# Substitutions in a nanobody designed against a Streptomyces crystallin domain protein

The target is a beta/gamma crystallin domain-containing protein from Streptomyces.

Target sequence: MARRLTRPAEDRRAFVIDHVECRGGENFLKIWSHSDGRDSVDCYANRGRTDFGGWWVDRISTGNNDLIYYDENGDSVKIERWHDITFPNRPPKVTAIEIL

Starting nanobody, numbered sequentially along its chain: EVQLVESGGGLVEAGGSLRLSCVASGLTFDDYNMAWFRQVPGQEREFVSHISWSGSIIYYADSVKGRFTISRDNAKNAMYLQMNELKPDDTAVYYCAAKEIIDYRYLGRRSDYFWGQGTQVTVSS

Predicted complex (target, then binder):
Amino acid sequence: MARRLTRPAEDRRAFVIDHVECRGGENFLKIWSHSDGRDSVDCYANRGRTDFGGWWVDRISTGNNDLIYYDENGDSVKIERWHDITFPNRPPKVTAIEIL
Amino acid sequence: EVQLVESGGGLVEAGGSLRLSCVASGLTFDDYNMAWFRQVPGQEREFVSHISWSGSIIYYADSVKGRFTISRDNAKNAMYLQMNELKPDDTAVYYCAAKEIIDYRYLGRRSDYFWGQGTQVTVSS
Repeated sequence: MARRLTRPAEDRRAFVIDHVECRGGENFLKIWSHSDGRDSVDCYANRGRTDFGGWWVDRISTGNNDLIYYDENGDSVKIERWHDITFPNRPPKVTAIEIL
Repeated sequence: EVQLVESGGGLVEAGGSLRLSCVASGLTFDDYNMAWFRQVPGQEREFVSHISWSGSIIYYADSVKGRFTISRDNAKNAMYLQMNELKPDDTAVYYCAAKEIIDYRYLGRRSDYFWGQGTQVTVSS
């Protein structure tokens, strides 16, 4: 099914991911990250995208979401739903995320 | 067998406009983030703009924000750069670049850009 492949460029910026509280659910996209001695855990739901601020990502649990993350080196990585990935040695510095 | 072919470069007076195109073949275009870079002889390639596979994420270098607009048409396997208010400092060879979205199972294998051959943009004062 062709989704958003021919969307006008001006309208593409309308989709923003839902940043939600992490209580109770394994269904949410959950991201553990750090920057300058601060740790953060953030949860997201529903199709969309957001800037992620360039934090070092230590772990991602996708829940029921298909994720693409974008790092500062220009790489994009797809992680399918129901995966839990830990980055012990070379955490990516993530600039944006997108739930498909 | 991946090919990226740029076009639309040329000579233009300061304040003018050009539209660059990049047509891709030998790849599934929807699996690629696309970018424009530029290079002046004797300098490293400089990032200009990036557009994600769906077009939902767009970045610009500070030096071009507000003057350049990147877009893509996945039905035509094409990416574009509309360049307005051109300045002599925009003179460079402009390169189309494509980088595949990586499946997480292959994170140990770094992907590189595929590059086009470049198109010359010259802005006269």

All structures and effects on binding described here are computed by a structure prediction model, not measured.

Step 1. Changing lysine 99 to arginine and aspartate 103 to tyrosine, both in the nanobody's CDR3, is predicted to be severely damaging. Lys99 forms a salt bridge with target Asp75, while Asp103 only grazes target Val77 and Lys78. The variant cannot be placed on the target with confidence. Arginine keeps the charge, so the salt bridge may depend on side-chain shape, but the tyrosine could equally be responsible. The starting design is retained.

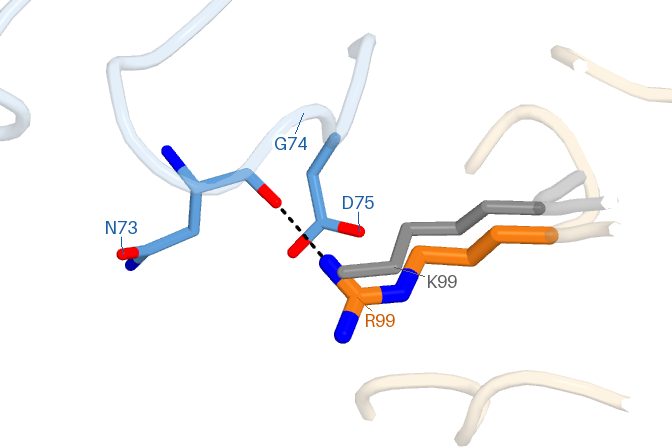
Lysine 99 to arginine beside target Asn73, Gly74 and Asp75, with the old side chain gray, the new one orange and target residues blue. The close-ups each come from a single predicted structure, whose polar contacts are dashed; the text counts only contacts that most of the models share.

Step 2. With glycine 55 to serine in CDR2 and isoleucine 102 to glutamate in CDR3, computed binding goes down sharply. Gly55 has no consistent partner, but Ile102 lies against target Asp75 and Val77 and pairs its backbone with target Ser76 and Lys78. No reliable pose emerges, possibly because glutamate brings a negative charge near Asp75. Neither substitution is kept.

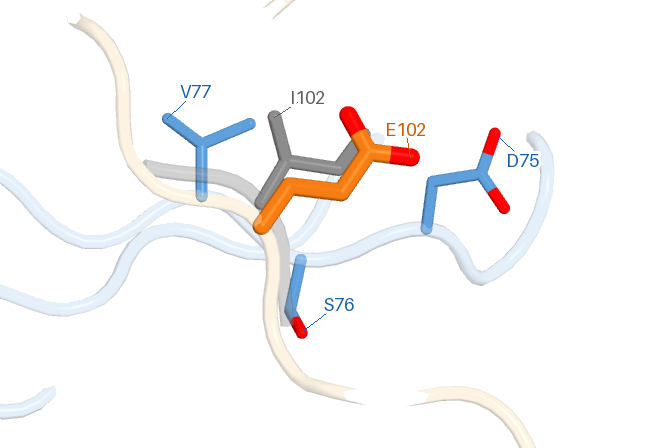
Isoleucine 102 to glutamate, with target Asp75, Ser76 and Val77.

Step 3. Serine 111 to asparagine, in CDR3, is expected to enhance affinity. Both side chains merely brush target Asp75, so the contacts do not explain the gain. This variant becomes the best design so far.

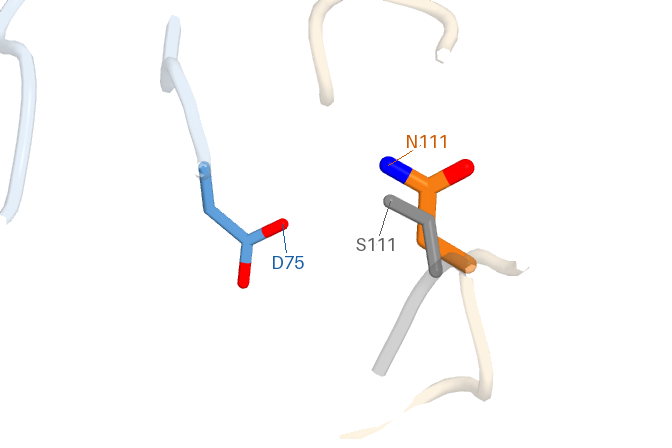
Serine 111 to asparagine near target Asp75.

Step 4. Serine 56 to histidine, in CDR2, ranks worse than the best design so far. Serine touches target Ala14 and hydrogen-bonds to target Glu98. Histidine rests against target Arg49 instead, and the nanobody's Trp53 also loses its hydrogen bond to Glu98. A small hydroxyl side chain seems to let the loop reach this carboxylate with two donors at once. Ser56 stays.

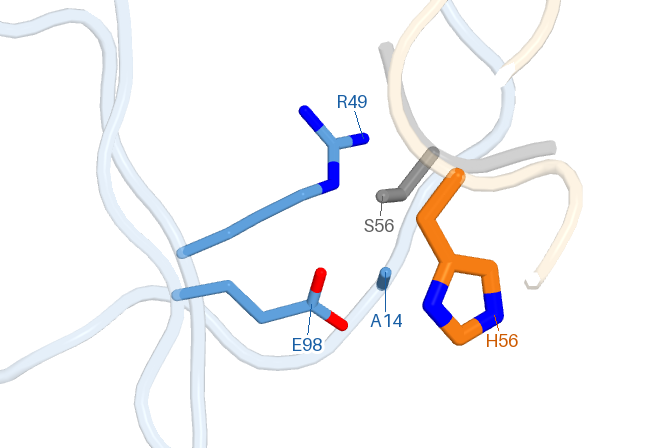
Serine 56 to histidine among target Ala14, Arg49 and Glu98.

Step 5. Asparagine 33 to leucine, in CDR1, makes the nanobody far less likely to bind, by the model. Asn33 hydrogen-bonds to target Ser76. Leucine is similar in size but has no polar group to make that bond, which may explain why no convincing complex is found. Asn33 is retained.

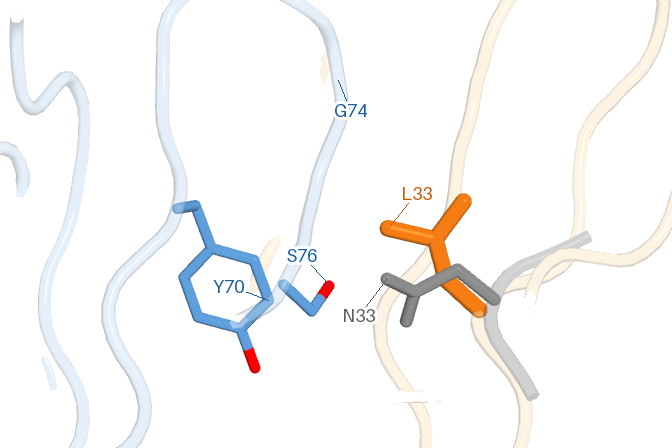
Asparagine 33 to leucine, with target Tyr70, Gly74 and Ser76.

Step 6. Together, serine 56 to isoleucine and isoleucine 57 to phenylalanine in CDR2 are expected to reduce affinity greatly. The first removes the hydroxyl that bonds to target Glu98. The second puts a larger ring where Ile57 fits against target Arg49 and Tyr70. The variant's placement is uncertain, and either the lost bond or crowding could be the cause. Both are discarded.

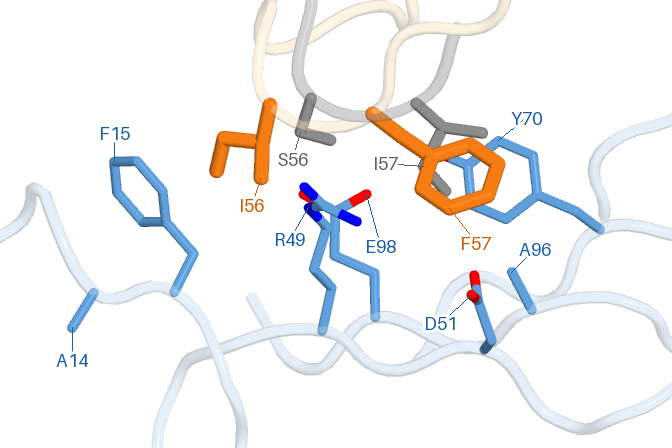
Serine 56 to isoleucine and isoleucine 57 to phenylalanine, near target Arg49, Tyr70 and Glu98.

Step 7. Serine 52 to lysine in CDR2, combined with lysine 99 to isoleucine in CDR3, ranks far worse. Ser52 sits against target Tyr70, where a long, charged chain may not fit, and isoleucine cannot replace the salt bridge to target Asp75. The model offers no dependable pose, and the pair is dropped.

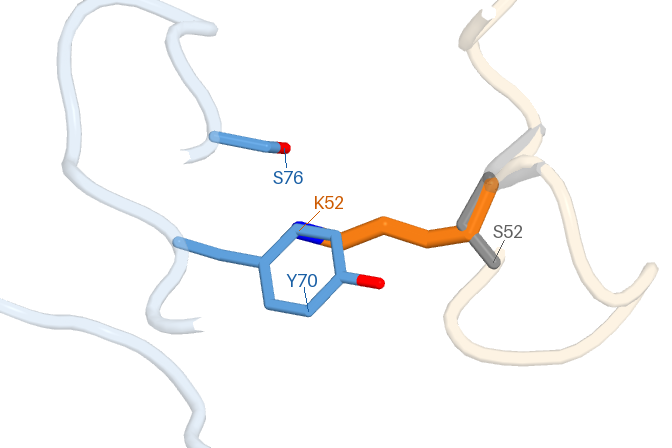
Serine 52 to lysine, overlaid on the earlier design's pose, with target Tyr70 and Ser76.

Step 8. After serine 56 to isoleucine in CDR2 and leucine 107 to arginine in CDR3, computed binding goes down. Leu107 touches target Val77, whereas arginine reaches target Phe87 and Pro92 and hydrogen-bonds to the backbone of target Arg90. Ile56 lies against target Arg49, and the bonds from nanobody positions 53 and 56 to target Glu98 disappear, as in step 4. The new CDR3 contacts apparently fail to compensate, and neither substitution is carried forward.

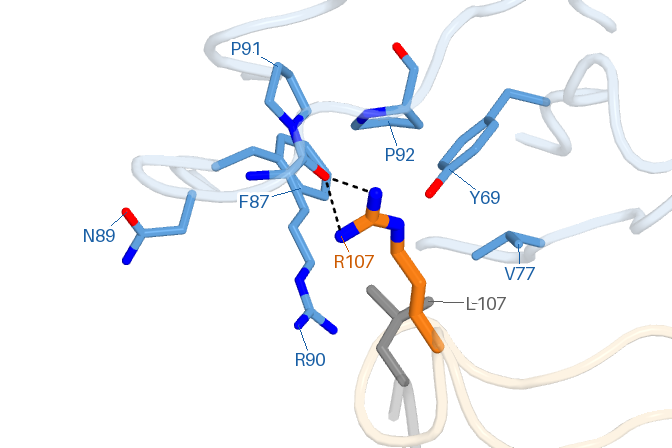
Leucine 107 to arginine, with target Val77, Phe87, Arg90 and Pro92.

Step 9. Serine 52 to aspartate with serine 56 to isoleucine, both in CDR2, is predicted to be damaging. Asp52 gains a hydrogen bond to target Tyr70 but places its charge close to target Glu98. The nanobody shifts, Ile56 again meets target Arg49, and both CDR2 hydrogen bonds to Glu98 are lost. That loss may suffice to explain the result, with repulsion a possible addition. Both serines stay.

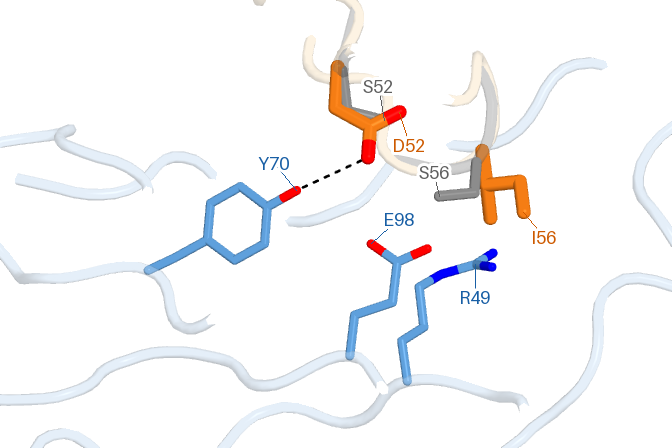
Serine 52 to aspartate and serine 56 to isoleucine beside target Arg49, Tyr70 and Glu98, with the old nanobody overlaid on the new pose.

Step 10. Isoleucine 102 to methionine with tyrosine 104 to tryptophan, both in CDR3, is predicted to be advantageous. The backbone hydrogen bonds to target Ser76 and Lys78 survive a shift in pose. Trp104 covers target Ile79, His83 and Ile85 as tyrosine does, but hydrogen-bonds to target Glu80 in place of His83. Met102 gives up the packing against target Asp75 and Val77, while the nanobody's Trp53 loses a bond to target Tyr70 and its Ile101 leaves target Ser76. The broader indole ring may suit the largely hydrophobic patch enough to outweigh these losses, although neither substitution is tested alone. Both enter the best design so far.

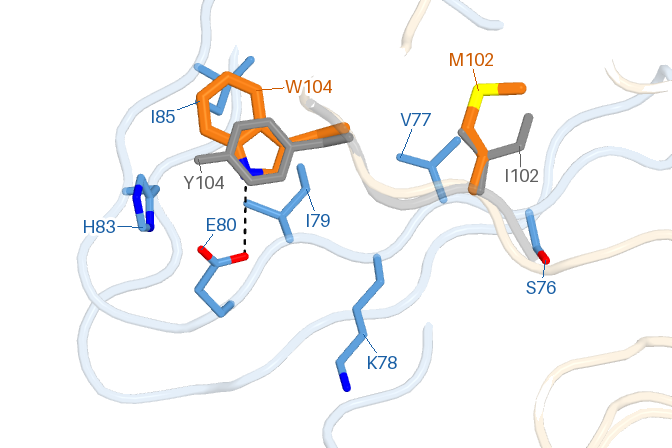
Isoleucine 102 to methionine and tyrosine 104 to tryptophan, along target Ser76 to Glu80, His83 and Ile85.

Step 11. Glycine 55 to asparagine in CDR2 and methionine 102 to phenylalanine in CDR3 send computed binding steeply down. Phe102 keeps the backbone pairing and adds contact with target Val77, while position 55 trades a glancing contact with target Pro8 for one with Arg12. However, the pose moves and the nanobody's Trp53 loses its bond to target Glu98. The loop may need glycine's flexibility, or the ring may displace the nanobody. Neither is kept.

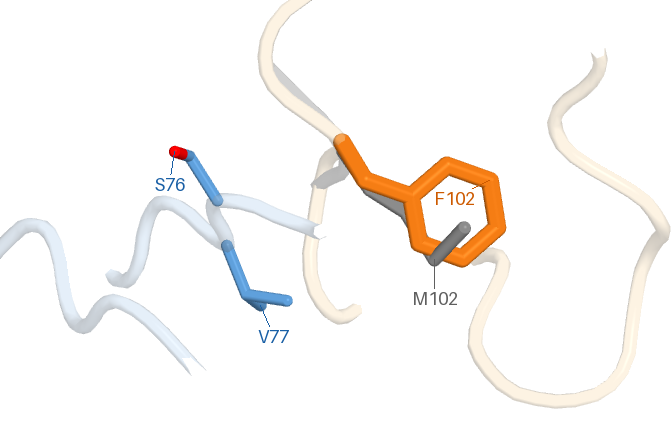
Methionine 102 to phenylalanine beside target Ser76 and Val77.

Step 12. Isoleucine 58 to leucine, in CDR2, is expected to reduce affinity. Isoleucine rests on target Pro8, whereas leucine finds no lasting contact. The nanobody shifts, separating its Trp53 from target Glu98 and its Ile101 from target Ile68. Even moving a side-chain branch appears able to alter how two loops sit. Ile58 remains.

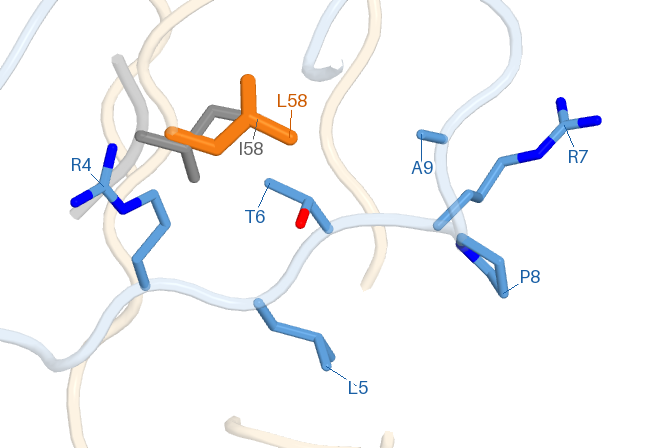
Isoleucine 58 to leucine, with the target segment from Arg4 to Ala9.

Step 13. With arginine 105 to lysine and leucine 107 to threonine in CDR3, the design ranks far worse. Arg105 makes a salt bridge to target Glu80 and a hydrogen bond to target His83, and lysine holds neither. Leu107 now touches target Val77 and Phe87, but threonine reaches only Val77. In the altered pose, the nanobody's Ile101 regains target Ser76 while its Trp53 loses target Glu98. Arginine's multiple donors and leucine's hydrophobic reach may both matter, and both residues stay.

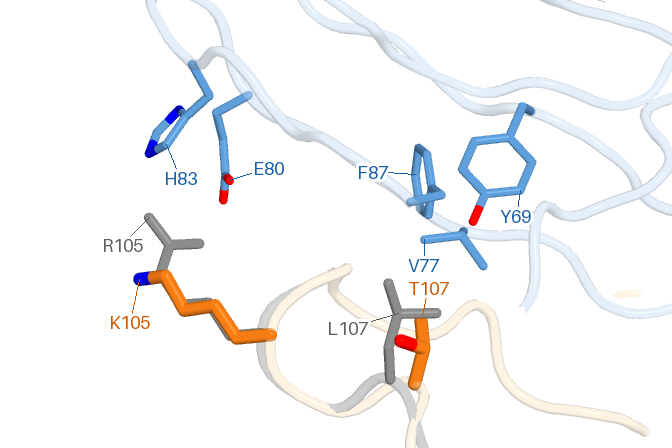
Arginine 105 to lysine and leucine 107 to threonine, with target Val77, Glu80, His83 and Phe87.

Step 14. Tryptophan 53 to aspartate in CDR2 and methionine 102 to glycine in CDR3 leave the design much less likely to bind, by the model. Trp53 covers target Ile68 and Leu100 and donates a hydrogen bond to target Glu98. Aspartate replaces all this with a like charge beside Glu98, a plausible source of the decline. Gly102 preserves the backbone pairing but may loosen the loop. Elsewhere, the nanobody's Ile101 leaves target Ile68 and its Ser56 meets target Arg49. The pair is discarded.

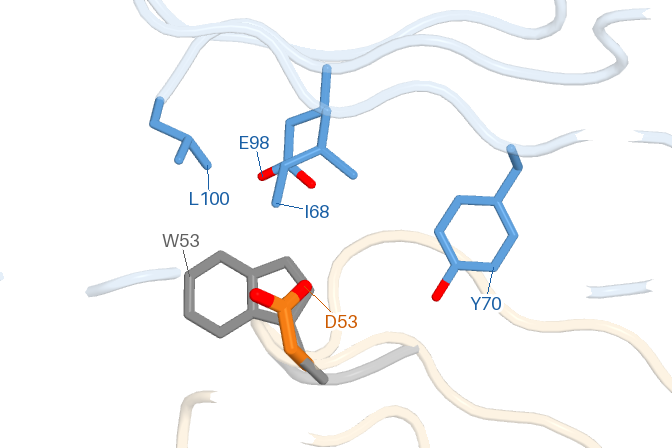
Tryptophan 53 to aspartate among target Ile68, Tyr70, Glu98 and Leu100.

Step 15. Asparagine 33 to tyrosine in CDR1, with isoleucine 57 to alanine in CDR2, is predicted to be highly damaging. Tyrosine is probably too long to reproduce the bond to target Ser76, and alanine too short to span target Arg49 and Tyr70. No trustworthy pose is available to check either idea. The best design so far is unchanged.

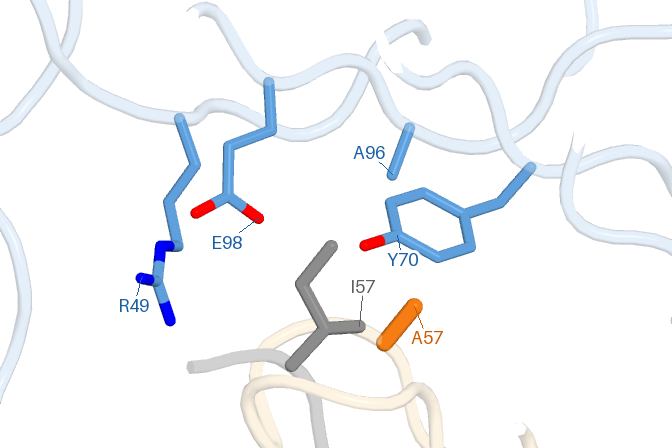
Isoleucine 57 to alanine, with target Arg49, Tyr70, Ala96 and Glu98.

Step 16. Serine 56 to tyrosine in CDR2 and isoleucine 101 to proline in CDR3 are expected to reduce affinity severely. Ser56 bonds to target Glu98 and Ile101 contacts target Ile68, but the variant has no well-defined placement. Tyrosine may be too bulky, like the other replacements at position 56, and proline could distort the adjoining backbone that pairs with the target. Neither is adopted.

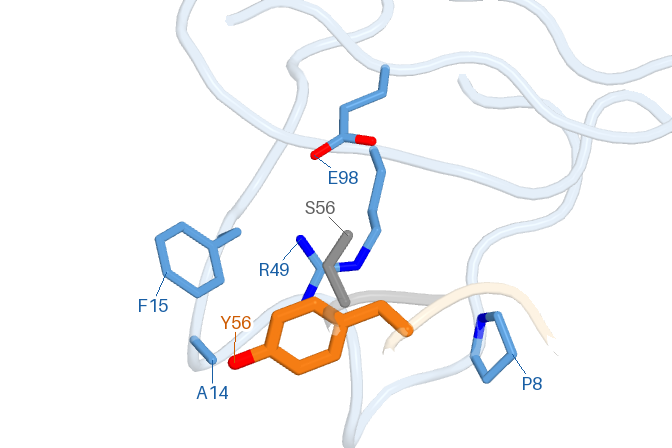
Serine 56 to tyrosine, near target Ala14, Arg49 and Glu98.

Step 17. With serine 54 to aspartate and tyrosine 59 to arginine in CDR2, computed binding goes up. Ser54 only skims target Glu98, and aspartate puts a like charge near it. Tyr59 lightly touches target Arg3, Thr95 and Ala96, whereas arginine has no regular partner. The pose shifts, but these contacts do not account for the improvement. Both substitutions are kept.

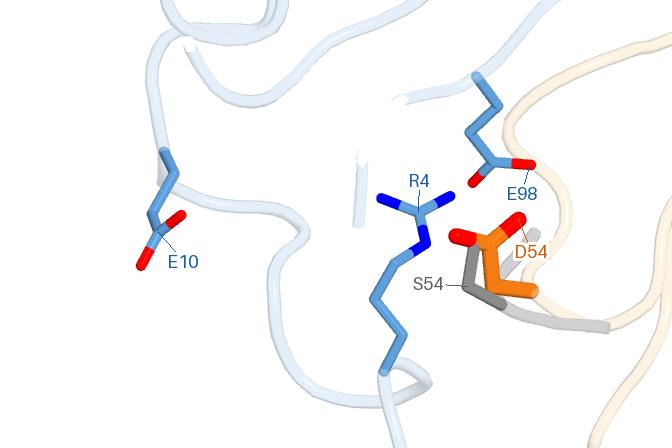
Serine 54 to aspartate, with target Arg4, Glu10 and Glu98.

The best design overall carries Asp54, Arg59, Met102, Trp104 and Asn111. It ranks far better than the starting nanobody, and its interface is predicted with moderate confidence.

Final sequence: EVQLVESGGGLVEAGGSLRLSCVASGLTFDDYNMAWFRQVPGQEREFVSHISWDGSIIRYADSVKGRFTISRDNAKNAMYLQMNELKPDDTAVYYCAAKEIMDWRYLGRRNDYFWGQGTQVTVSS

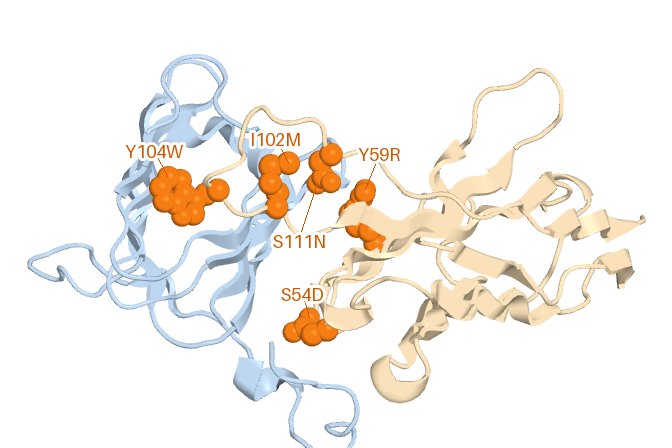
The final complex, with the target pale blue, the nanobody pale orange and side chains that differ from the start as orange spheres.

The predictions favor a CDR3 whose backbone at positions 102 and 104 pairs with the target strand at Ser76 and Lys78. Hydrophobic side chains surround this pairing: Ile101 on target Ile68 and Val77, a large aromatic at 104 over target Ile79, His83 and Ile85, and Leu107 on target Val77 and Phe87. Lys99 and Arg105 supply positive charges for target Asp75 and Glu80.

In the other loops, the model prefers Asn33 for target Ser76, Trp53 over target Ile68 and Leu100, and Ser52 and Ile57 against target Tyr70, with isoleucine at 58. Hydrogen bonds from Trp53 and a small Ser56 to target Glu98 recur in the favored designs. The clearest things to avoid are bulk at 56, leucine or tyrosine at 33, and changes that pull Trp53 away from Glu98. Acidic residues near Glu98 need judging by position: aspartate at 52 or 53 appears in poorer designs, while aspartate at 54, paired with Arg59, appears in the best.